This site asks a binder to satisfy two kinds of chemistry at once. The target, a cysteine-rich CPCC domain-containing protein from Clostridia, presents acidic loops alongside a hydrophobic patch and an exposed N-terminal backbone, so charges and hydrogen bonds must be paired while nonpolar surface is covered.

Target sequence: MINLTESYPCPVCGQHIFEEPDTYDMCPVCGWFDDGLQRIRPDMSGCNYLSLNEYREKWLKGEISRPILDYD

Starting nanobody: QVQLVESGGGLVQPGGSLRLSCAASGIILSLSSMGWYRQAPGKQRELVARSNRRGSTIYADSVKGRFTISRDNDKSTVYLQMNSLKPEDTAVYYCNIVYLSPGGRVYEDSWGQGTQVTVSS

Predicted starting complex, target first:
């Protein structure tokens, strides 16, 4: 479940705060798209092909390329 | 109580079309995100399509251009229009909804029982 009275830090890196859940906005730090189903069910695919658990694992290993947000 | 009832599955020849429906009760669909997942025997349940309350949509690469997700908030129903069907699309299709709980404080999810889609080879 996703509590509406709390802040919504990126569930992968924790370094970006989303204004609201389940918007499919991309985290500017790690590239994660914020899919509410994947927060509730961290082993499911959704807006991201990788599950939250899989994406976290790759992020911790340094296997995630930085998003292309350098000039936007 | 949240209930999801899928319908519209069946047997179809390659190149054919089907439209799946998911009737949702006990929720406010306009405040929800929803999607379709599918599972073939011996495989993990995989994404087909999702749409959030802002109307943003995503599709699995394998169905882009062939499948369209939509909703009718007044009828509390989610649809999946499936065109140009292929044998690889054969699976049980599940509706999923992420909805605001009756107390209005959290988002939760619910799944339908599934509907079989079979595309003959």
């Amino acid at each position: 479940m996703i509590n509406l009275t709390e802040s919504y830090p990126c569930p992968v890196c924790g370094q970006h705060i989303f204004e609201e859940p389940d918007t499919y906005d991309m985290c500017p730090v790690c590239g994660w798209f914020d899919d509410g189903l994947q927060r509730i069910r961290p082993d499911m695919s959704g807006c991201n092909y990788l599950s939250l658990n899989e994406y976290r694992e790759k992020w911790l290993k340094g296997e995630i390329s930085r998003p292309i947000l350098d000039y936007d | 109580q949240v209930q999801l009832v899928e319908s519209g599955g069946g047997l179809v020849q390659p190149g054919g079309s089907l439209r799946l429906s998911c009737a949702a009760s006990g929720i406010i669909l306009s405040l929800s995100s929803m999607g379709w997942y599918r599972q073939a025997p011996g495989k993990q349940r995989e994404l087909v399509a999702r749409s959030n309350r802002r109307g943003s949509t995503i599709y699995a690469d394998s169905v882009k251009g062939r499948f369209t997700i939509s909703r009718d908030n007044d009828k509390s129903t989610v649809y999946l229009q499936m065109n140009s069907l292929k044998p690889e699309d054969t699976a049980v299709y599940y509706c999923n909804i992420v909805y605001l709980s009756p107390g209005g404080r959290v988002y939760e999810d619910s799944w339908g029982q599934g509907t079989q889609v079979t595309v003959s080879s």

Residues are numbered sequentially along each chain, not by an antibody scheme. Every structure and binding outcome here comes from computation rather than experiment. Each design mutates the baseline, the best sequence so far.

## Design 1: S33T and N52R

The binder's Ser33, in CDR1, hydrogen-bonds to target Asp22. Asn52, in CDR2, bonds to the target's Thr23 backbone and rests against Tyr24. With both mutated, predicted affinity is far lower, and no reliable pose emerges. Arginine suits an acidic surface in principle, but the larger pair may crowd this loop.

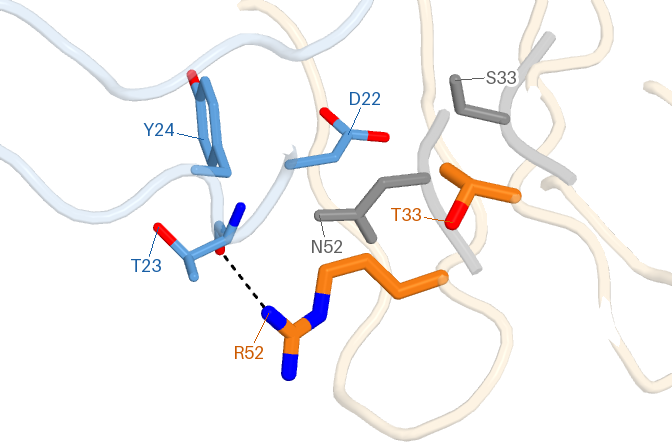
N52R and S33T near target Asp22, Thr23 and Tyr24, with old side chains gray, new ones orange and target residues blue. Dashes in these pictures mark polar contacts in a single prediction; the text counts only contacts that most of the models share.

## Design 2: S33E and N96D

Ser33 is the partner of target Asp22, while Asn96 in CDR3 lies against target Leu37. Predicted affinity falls sharply, leaving no dependable model of the complex. One new carboxylate would face an acid and the other a hydrophobic side chain, both plausibly costly.

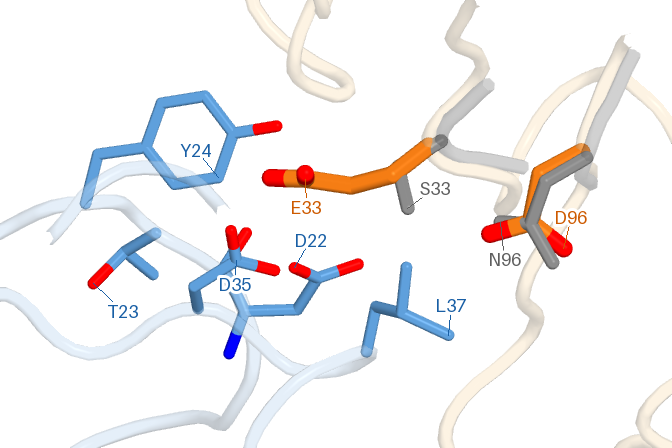
S33E and N96D, overlaid on the earlier pose, near target Asp22 and Leu37.

## Design 3: I58Y and E108K

Ile58 in CDR2 contacts target Tyr24 and Cys47, and Glu108 in CDR3 only grazes Ile40. Predicted affinity is about the same, so the baseline stays. Tyr58 adds a hydrogen bond to the target's Cys47 backbone, while Lys108 remains peripheral. Losses elsewhere, including the binder's Arg53 bond to target Pro21, may offset that gain.

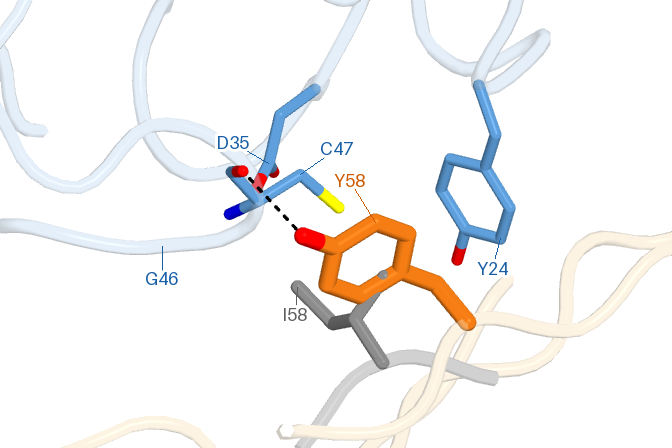
I58Y beside target Tyr24, Gly46 and Cys47.

## Design 4: V106T and D109S

In CDR3, Val106 covers target Met1, Ile2 and Asn3. Asp109 sits against target Leu37, Ile40 and Arg41, forming a salt bridge with the last. The mutations give much lower predicted affinity and no trustworthy pose. Serine cannot supply the charge for that bridge, a likely cost, though the more polar Thr106 may contribute.

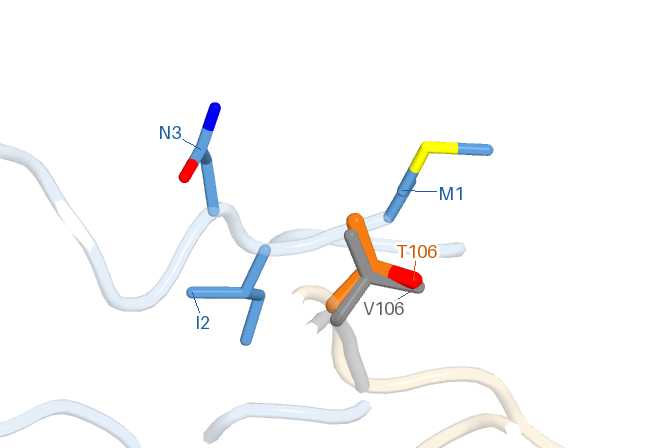
V106T beside target Met1, Ile2 and Asn3.

## Design 5: E108Y and D109E

Glu108 hardly reaches target Ile40, whereas Asp109 pairs with target Arg41. Predicted affinity is again far lower, and the binder cannot be placed with confidence. Glutamate preserves the charge at 109, so its extra length or the neighboring tyrosine may be responsible.

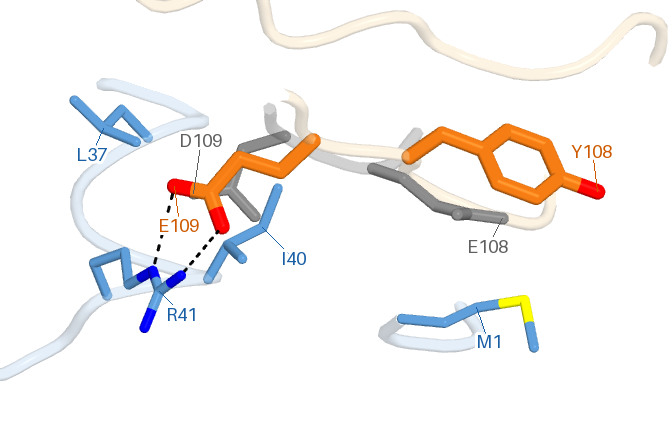
D109E and E108Y near target Leu37, Ile40 and Arg41.

## Design 6: S33W and N52L

Hydrophobic side chains replace Ser33 and Asn52, which hydrogen-bond to target Asp22 and the Thr23 backbone. The result is lower predicted affinity. Trp33 spreads over target Glu20, Pro21 and Asp22 and bonds to the Asp22 backbone, but Leu52 makes only glancing contact. The binder's Tyr37 and Arg53 lose their bonds to the target backbone, suggesting that the added bulk disturbs the wider fit.

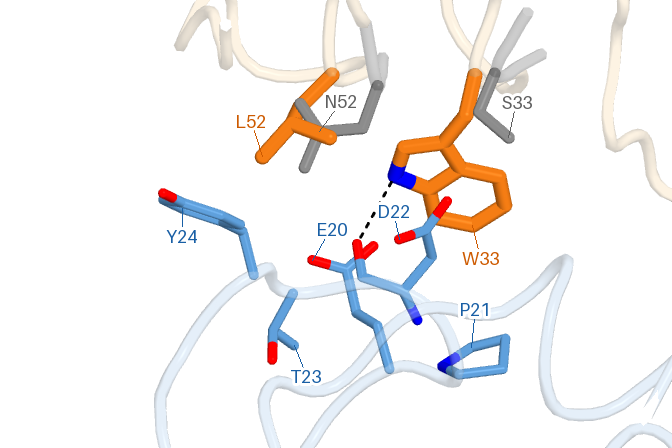
S33W and N52L along the target loop from Glu20 to Tyr24.

## Design 7: L100P and Y107R

Leu100 in CDR3 touches target Leu4. Tyr107 packs against target Ile2, Leu4 and Pro21 and pairs backbone to backbone with Ile2. Predicted affinity drops steeply, with no credible pose. Proline may distort CDR3, and arginine would put a charge on a nonpolar patch.

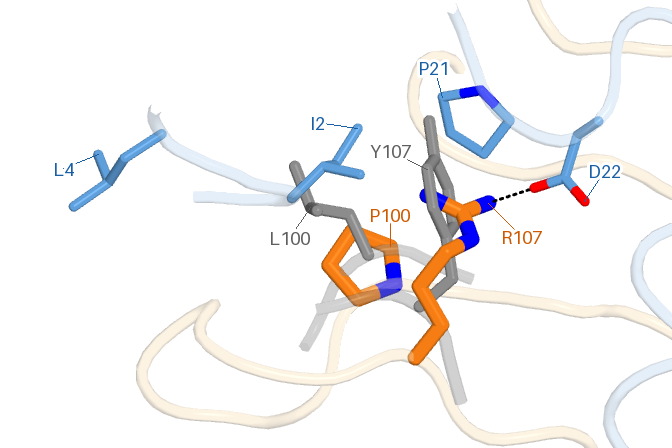
Y107R and L100P near target Ile2, Leu4 and Pro21.

## Design 8: R105K and E108M

Arg105 in CDR3 hydrogen-bonds to target Leu4 through the two backbones, and Glu108 skims Ile40. These mutations leave predicted affinity essentially unchanged, and neither is kept. Lys105 preserves the backbone bond, while Met108 only brushes target Met1 and Ile40. Neither original side chain appears to contribute much.

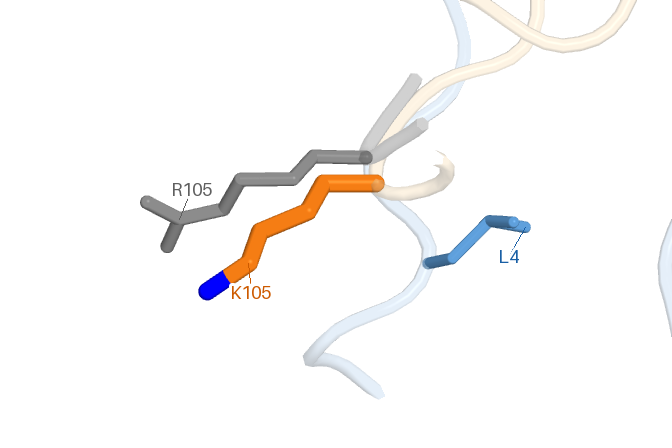
R105K beside target Leu4.

## Design 9: R105G and V106W

Arg105 meets target Leu4 through its backbone, and Val106 lies across the target's first three residues. Predicted affinity is higher, and this design becomes the baseline. Gly105 retains the backbone bond, while Trp106 packs against target Met1 alone. An aromatic ring suits methionine, and glycine may let the loop settle, but their contributions cannot be separated.

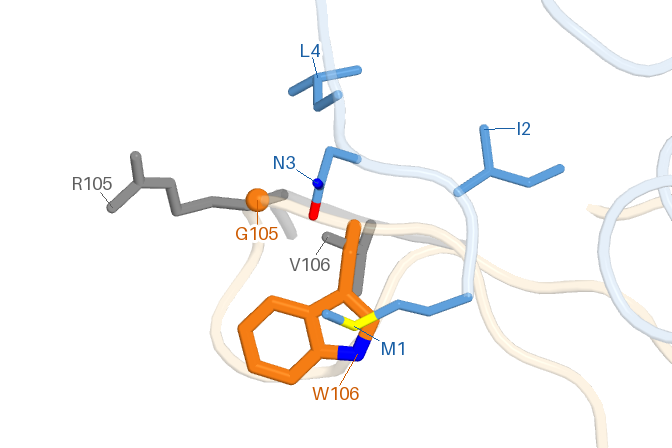
V106W and R105G along target Met1, Ile2, Asn3 and Leu4.

## Design 10: S33R and R53P

Ser33 bonds to target Asp22, and Arg53 in CDR2 forms a salt bridge with Glu20 and a hydrogen bond to the Pro21 backbone. Much lower predicted affinity follows, without a convincing pose. Proline can make neither of Arg53's interactions, and arginine may be too large for position 33.

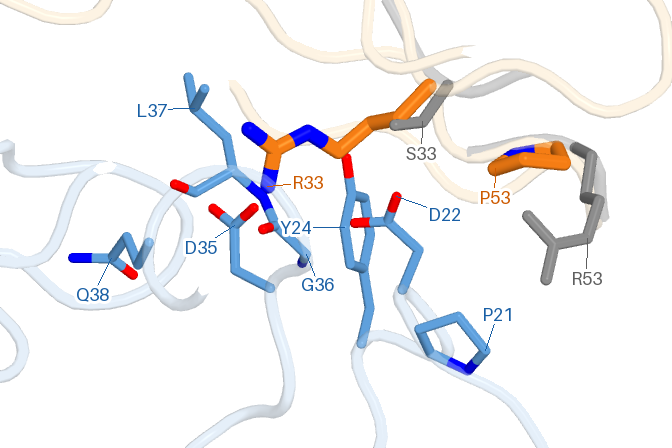
R53P and S33R, overlaid on the earlier pose, near target Pro21, Asp22 and Asp35.

## Design 11: R53D and G105L

One mutation reverses the charge of Arg53, the partner of target Glu20. The other adds a side chain to Gly105, which bonds to the target's Leu4 backbone. Predicted affinity is far lower and the pose is uncertain. Repulsion between Asp53 and the acidic loop is a likely cause, although Leu105 may add to it.

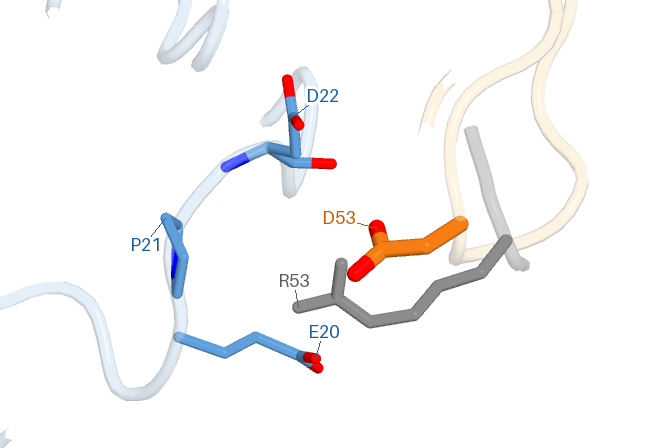
R53D, overlaid on the earlier pose, near target Glu20, Pro21 and Asp22.

## Design 12: R54L and Y107N

Arg54 in CDR2 bridges target Glu20 and Asp25 and leans on Thr23. Tyr107 bonds to the target's Ile2 backbone and covers Leu4 and Pro21. Here predicted affinity falls a long way, and no reliable complex is modelled. The pair probably sacrifices charge pairing at one site and hydrophobic cover at the other.

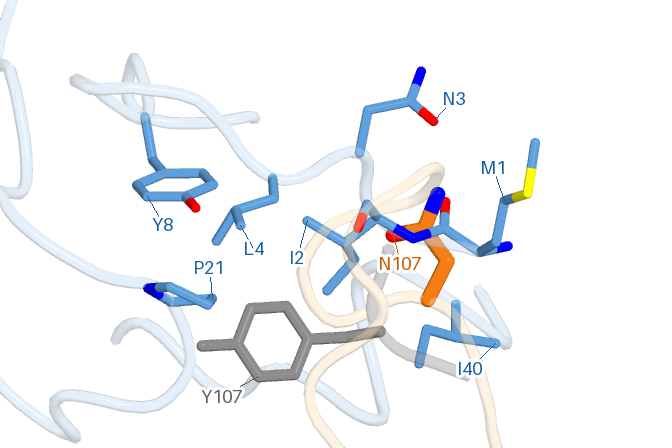
Y107N, overlaid on the earlier pose, near target Ile2, Leu4 and Pro21.

## Design 13: Y107W and D109G

Tyr107 rests on target Leu4 and Pro21, and Asp109 holds target Arg41. The design has far lower predicted affinity and no secure pose. Glycine removes both the salt bridge and side-chain packing at 109, which could explain the loss, so tryptophan at 107 cannot be judged on its own.

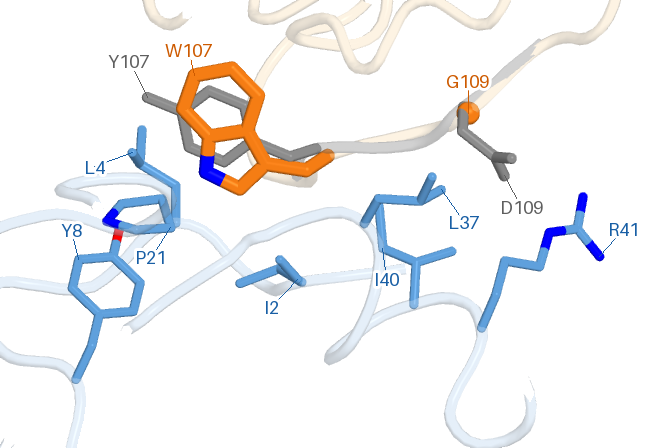
Y107W and D109G, overlaid on the earlier pose, near target Leu4, Pro21, Ile40 and Arg41.

## Design 14: S33N and G105Y

Ser33 and Gly105 each make a hydrogen bond, to target Asp22 and the Leu4 backbone respectively. Predicted affinity comes out lower. Asn33 bonds to both the side chain and backbone of Asp22, but the binder's Asn52 loses its own bond to that backbone. Tyr105 scarcely touches Leu4, and losing the backbone pairing there may outweigh any gain.

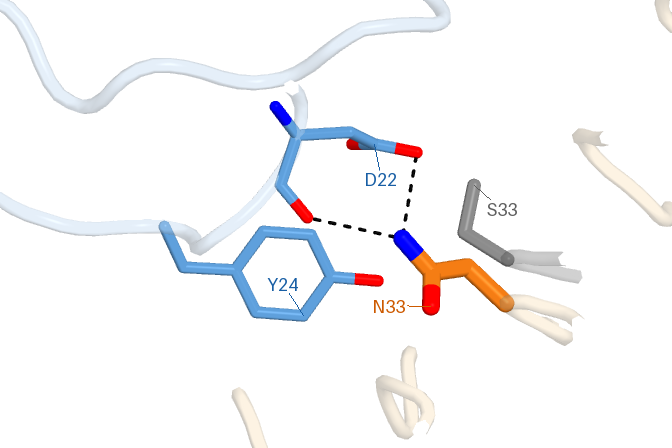
S33N beside target Asp22 and Tyr24.

## Design 15: S33T and I58K

Ser33 bonds to target Asp22, and in this baseline Ile58 contacts only Cys47. With threonine and lysine in their places, predicted affinity is lower. Thr33 keeps the hydrogen bond and adds packing against target Asp22 and Tyr24, while Lys58 still reaches Cys47. The contacts do not explain the decline.

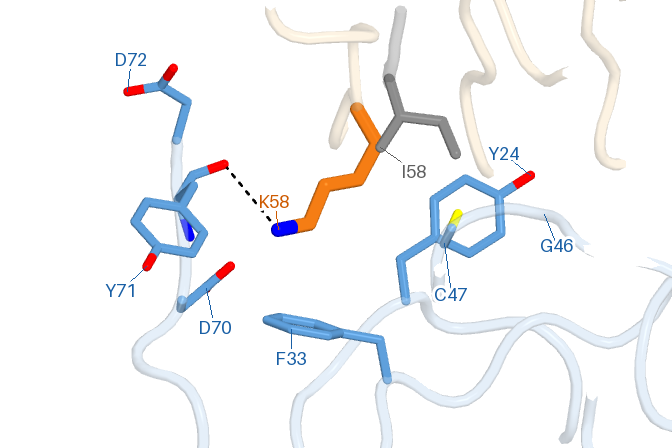
I58K near target Tyr24, Gly46 and Cys47.

## Design 16: M34V and S56V

Met34 in CDR1 has no consistent target contact, and Ser56 in CDR2 just brushes target Tyr24. Together the mutations give higher predicted affinity, and both enter the baseline. Val56 now packs against Tyr24, plausibly because a branched nonpolar side chain covers the ring better than serine does. Val34 still lacks a steady contact, though an indirect effect is possible.

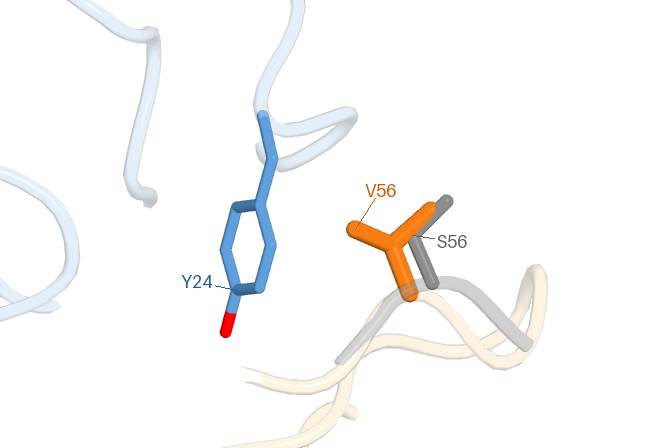
S56V beside target Tyr24.

## Design 17: I58M and D109E

Ile58 touches target Cys47, while Asp109 both packs against and forms a salt bridge with Arg41. Despite the conservative chemistry, predicted affinity is much lower. Met58 keeps its contact, and Glu109 keeps the bridge but no longer packs against Arg41. This small difference hardly explains so large a drop, but together with design 5 it suggests that length matters at 109.

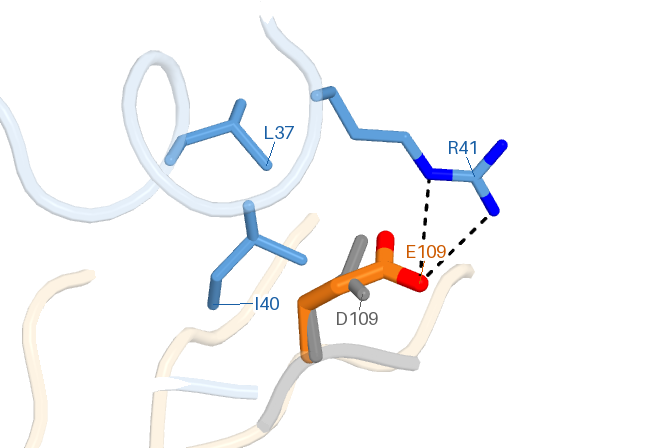
D109E beside target Leu37, Ile40 and Arg41.

## Design 18: S51F and R54Y

Ser51 in CDR2 lies at the edge of target Tyr24, and Arg54 pairs with Glu20 and Asp25. A large fall in predicted affinity results. Phe51 gains nothing, and Tyr54 offers a hydrogen bond and packing to Glu20 in place of the salt bridges. The binder's Arg50 also loses its bridge to target Asp35, so weakened charge pairing is the likely cause.

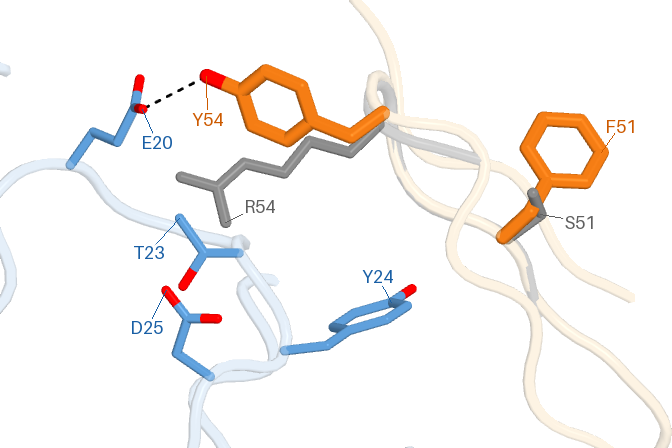
R54Y and S51F near target Glu20, Tyr24 and Asp25.

## Design 19: S51W and N52M

Ser51 grazes target Tyr24, while Asn52 packs against it and bonds to the Asp22 and Thr23 backbones. Predicted affinity holds about level, and the baseline is retained. Trp51 makes no lasting contact, and Met52 packs against target Asp22 and Tyr24. The binder's Leu47 and Arg50 gain contact with target Cys47, so new packing may compensate for lost polar interactions, including Arg50's bridge to Asp35.

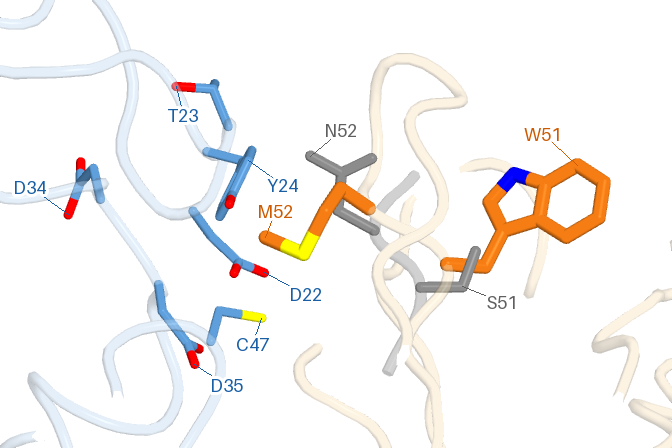
N52M and S51W near target Asp22, Tyr24 and Asp35.

## What the predictions favor

The best sequence is design 16, which carries M34V, S56V, R105G and V106W. Its interface is modelled with confidence, and its predicted affinity is far higher than that of the starting nanobody.

Final nanobody: QVQLVESGGGLVQPGGSLRLSCAASGIILSLSSVGWYRQAPGKQRELVARSNRRGVTIYADSVKGRFTISRDNDKSTVYLQMNSLKPEDTAVYYCNIVYLSPGGGWYEDSWGQGTQVTVSS

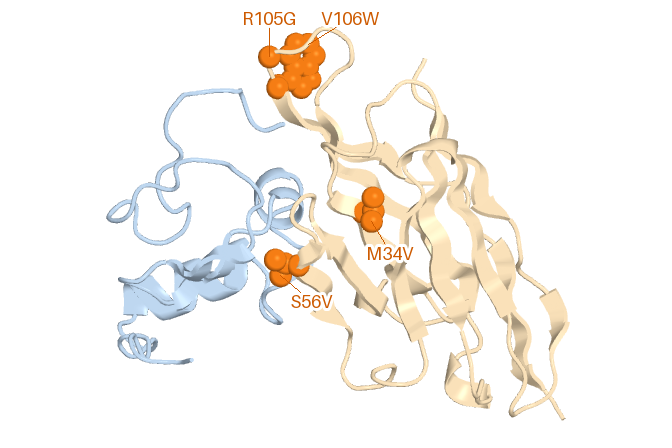
The final complex, with the target pale blue, the binder pale orange and side chains that differ from the start shown as orange spheres.

Because mutations came in pairs, preferences at single positions are inferences. Against the target's acidic loops, the predictions favor arginines at binder positions 50, 53 and 54, facing Asp35, Glu20 and Asp25. They also favor a small Ser33 beside target Asp22, since every design replacing it has lower predicted affinity. Position 52 can accept methionine, at least alongside Trp51, and position 108 is fairly tolerant.

The target's hydrophobic patch of Leu37, Ile40 and Met44 is covered by the binder's Tyr37, Val98 and Trp111, with Asp109 pairing with target Arg41 at its edge. Along the target's N-terminus, the models favor backbone hydrogen bonds from binder positions 105 and 107, with Tyr107 covering Leu4 and Pro21. The predicted gains come with nonpolar side chains at the margins: Trp106 on target Met1, accompanied by Gly105, and Val56 on target Tyr24, accompanied by Val34.

The predictions argue against enlarging Ser33, placing acids opposite the acidic loops, removing the CDR2 arginines, making position 107 polar or charged, and replacing Asp109, even with glutamate.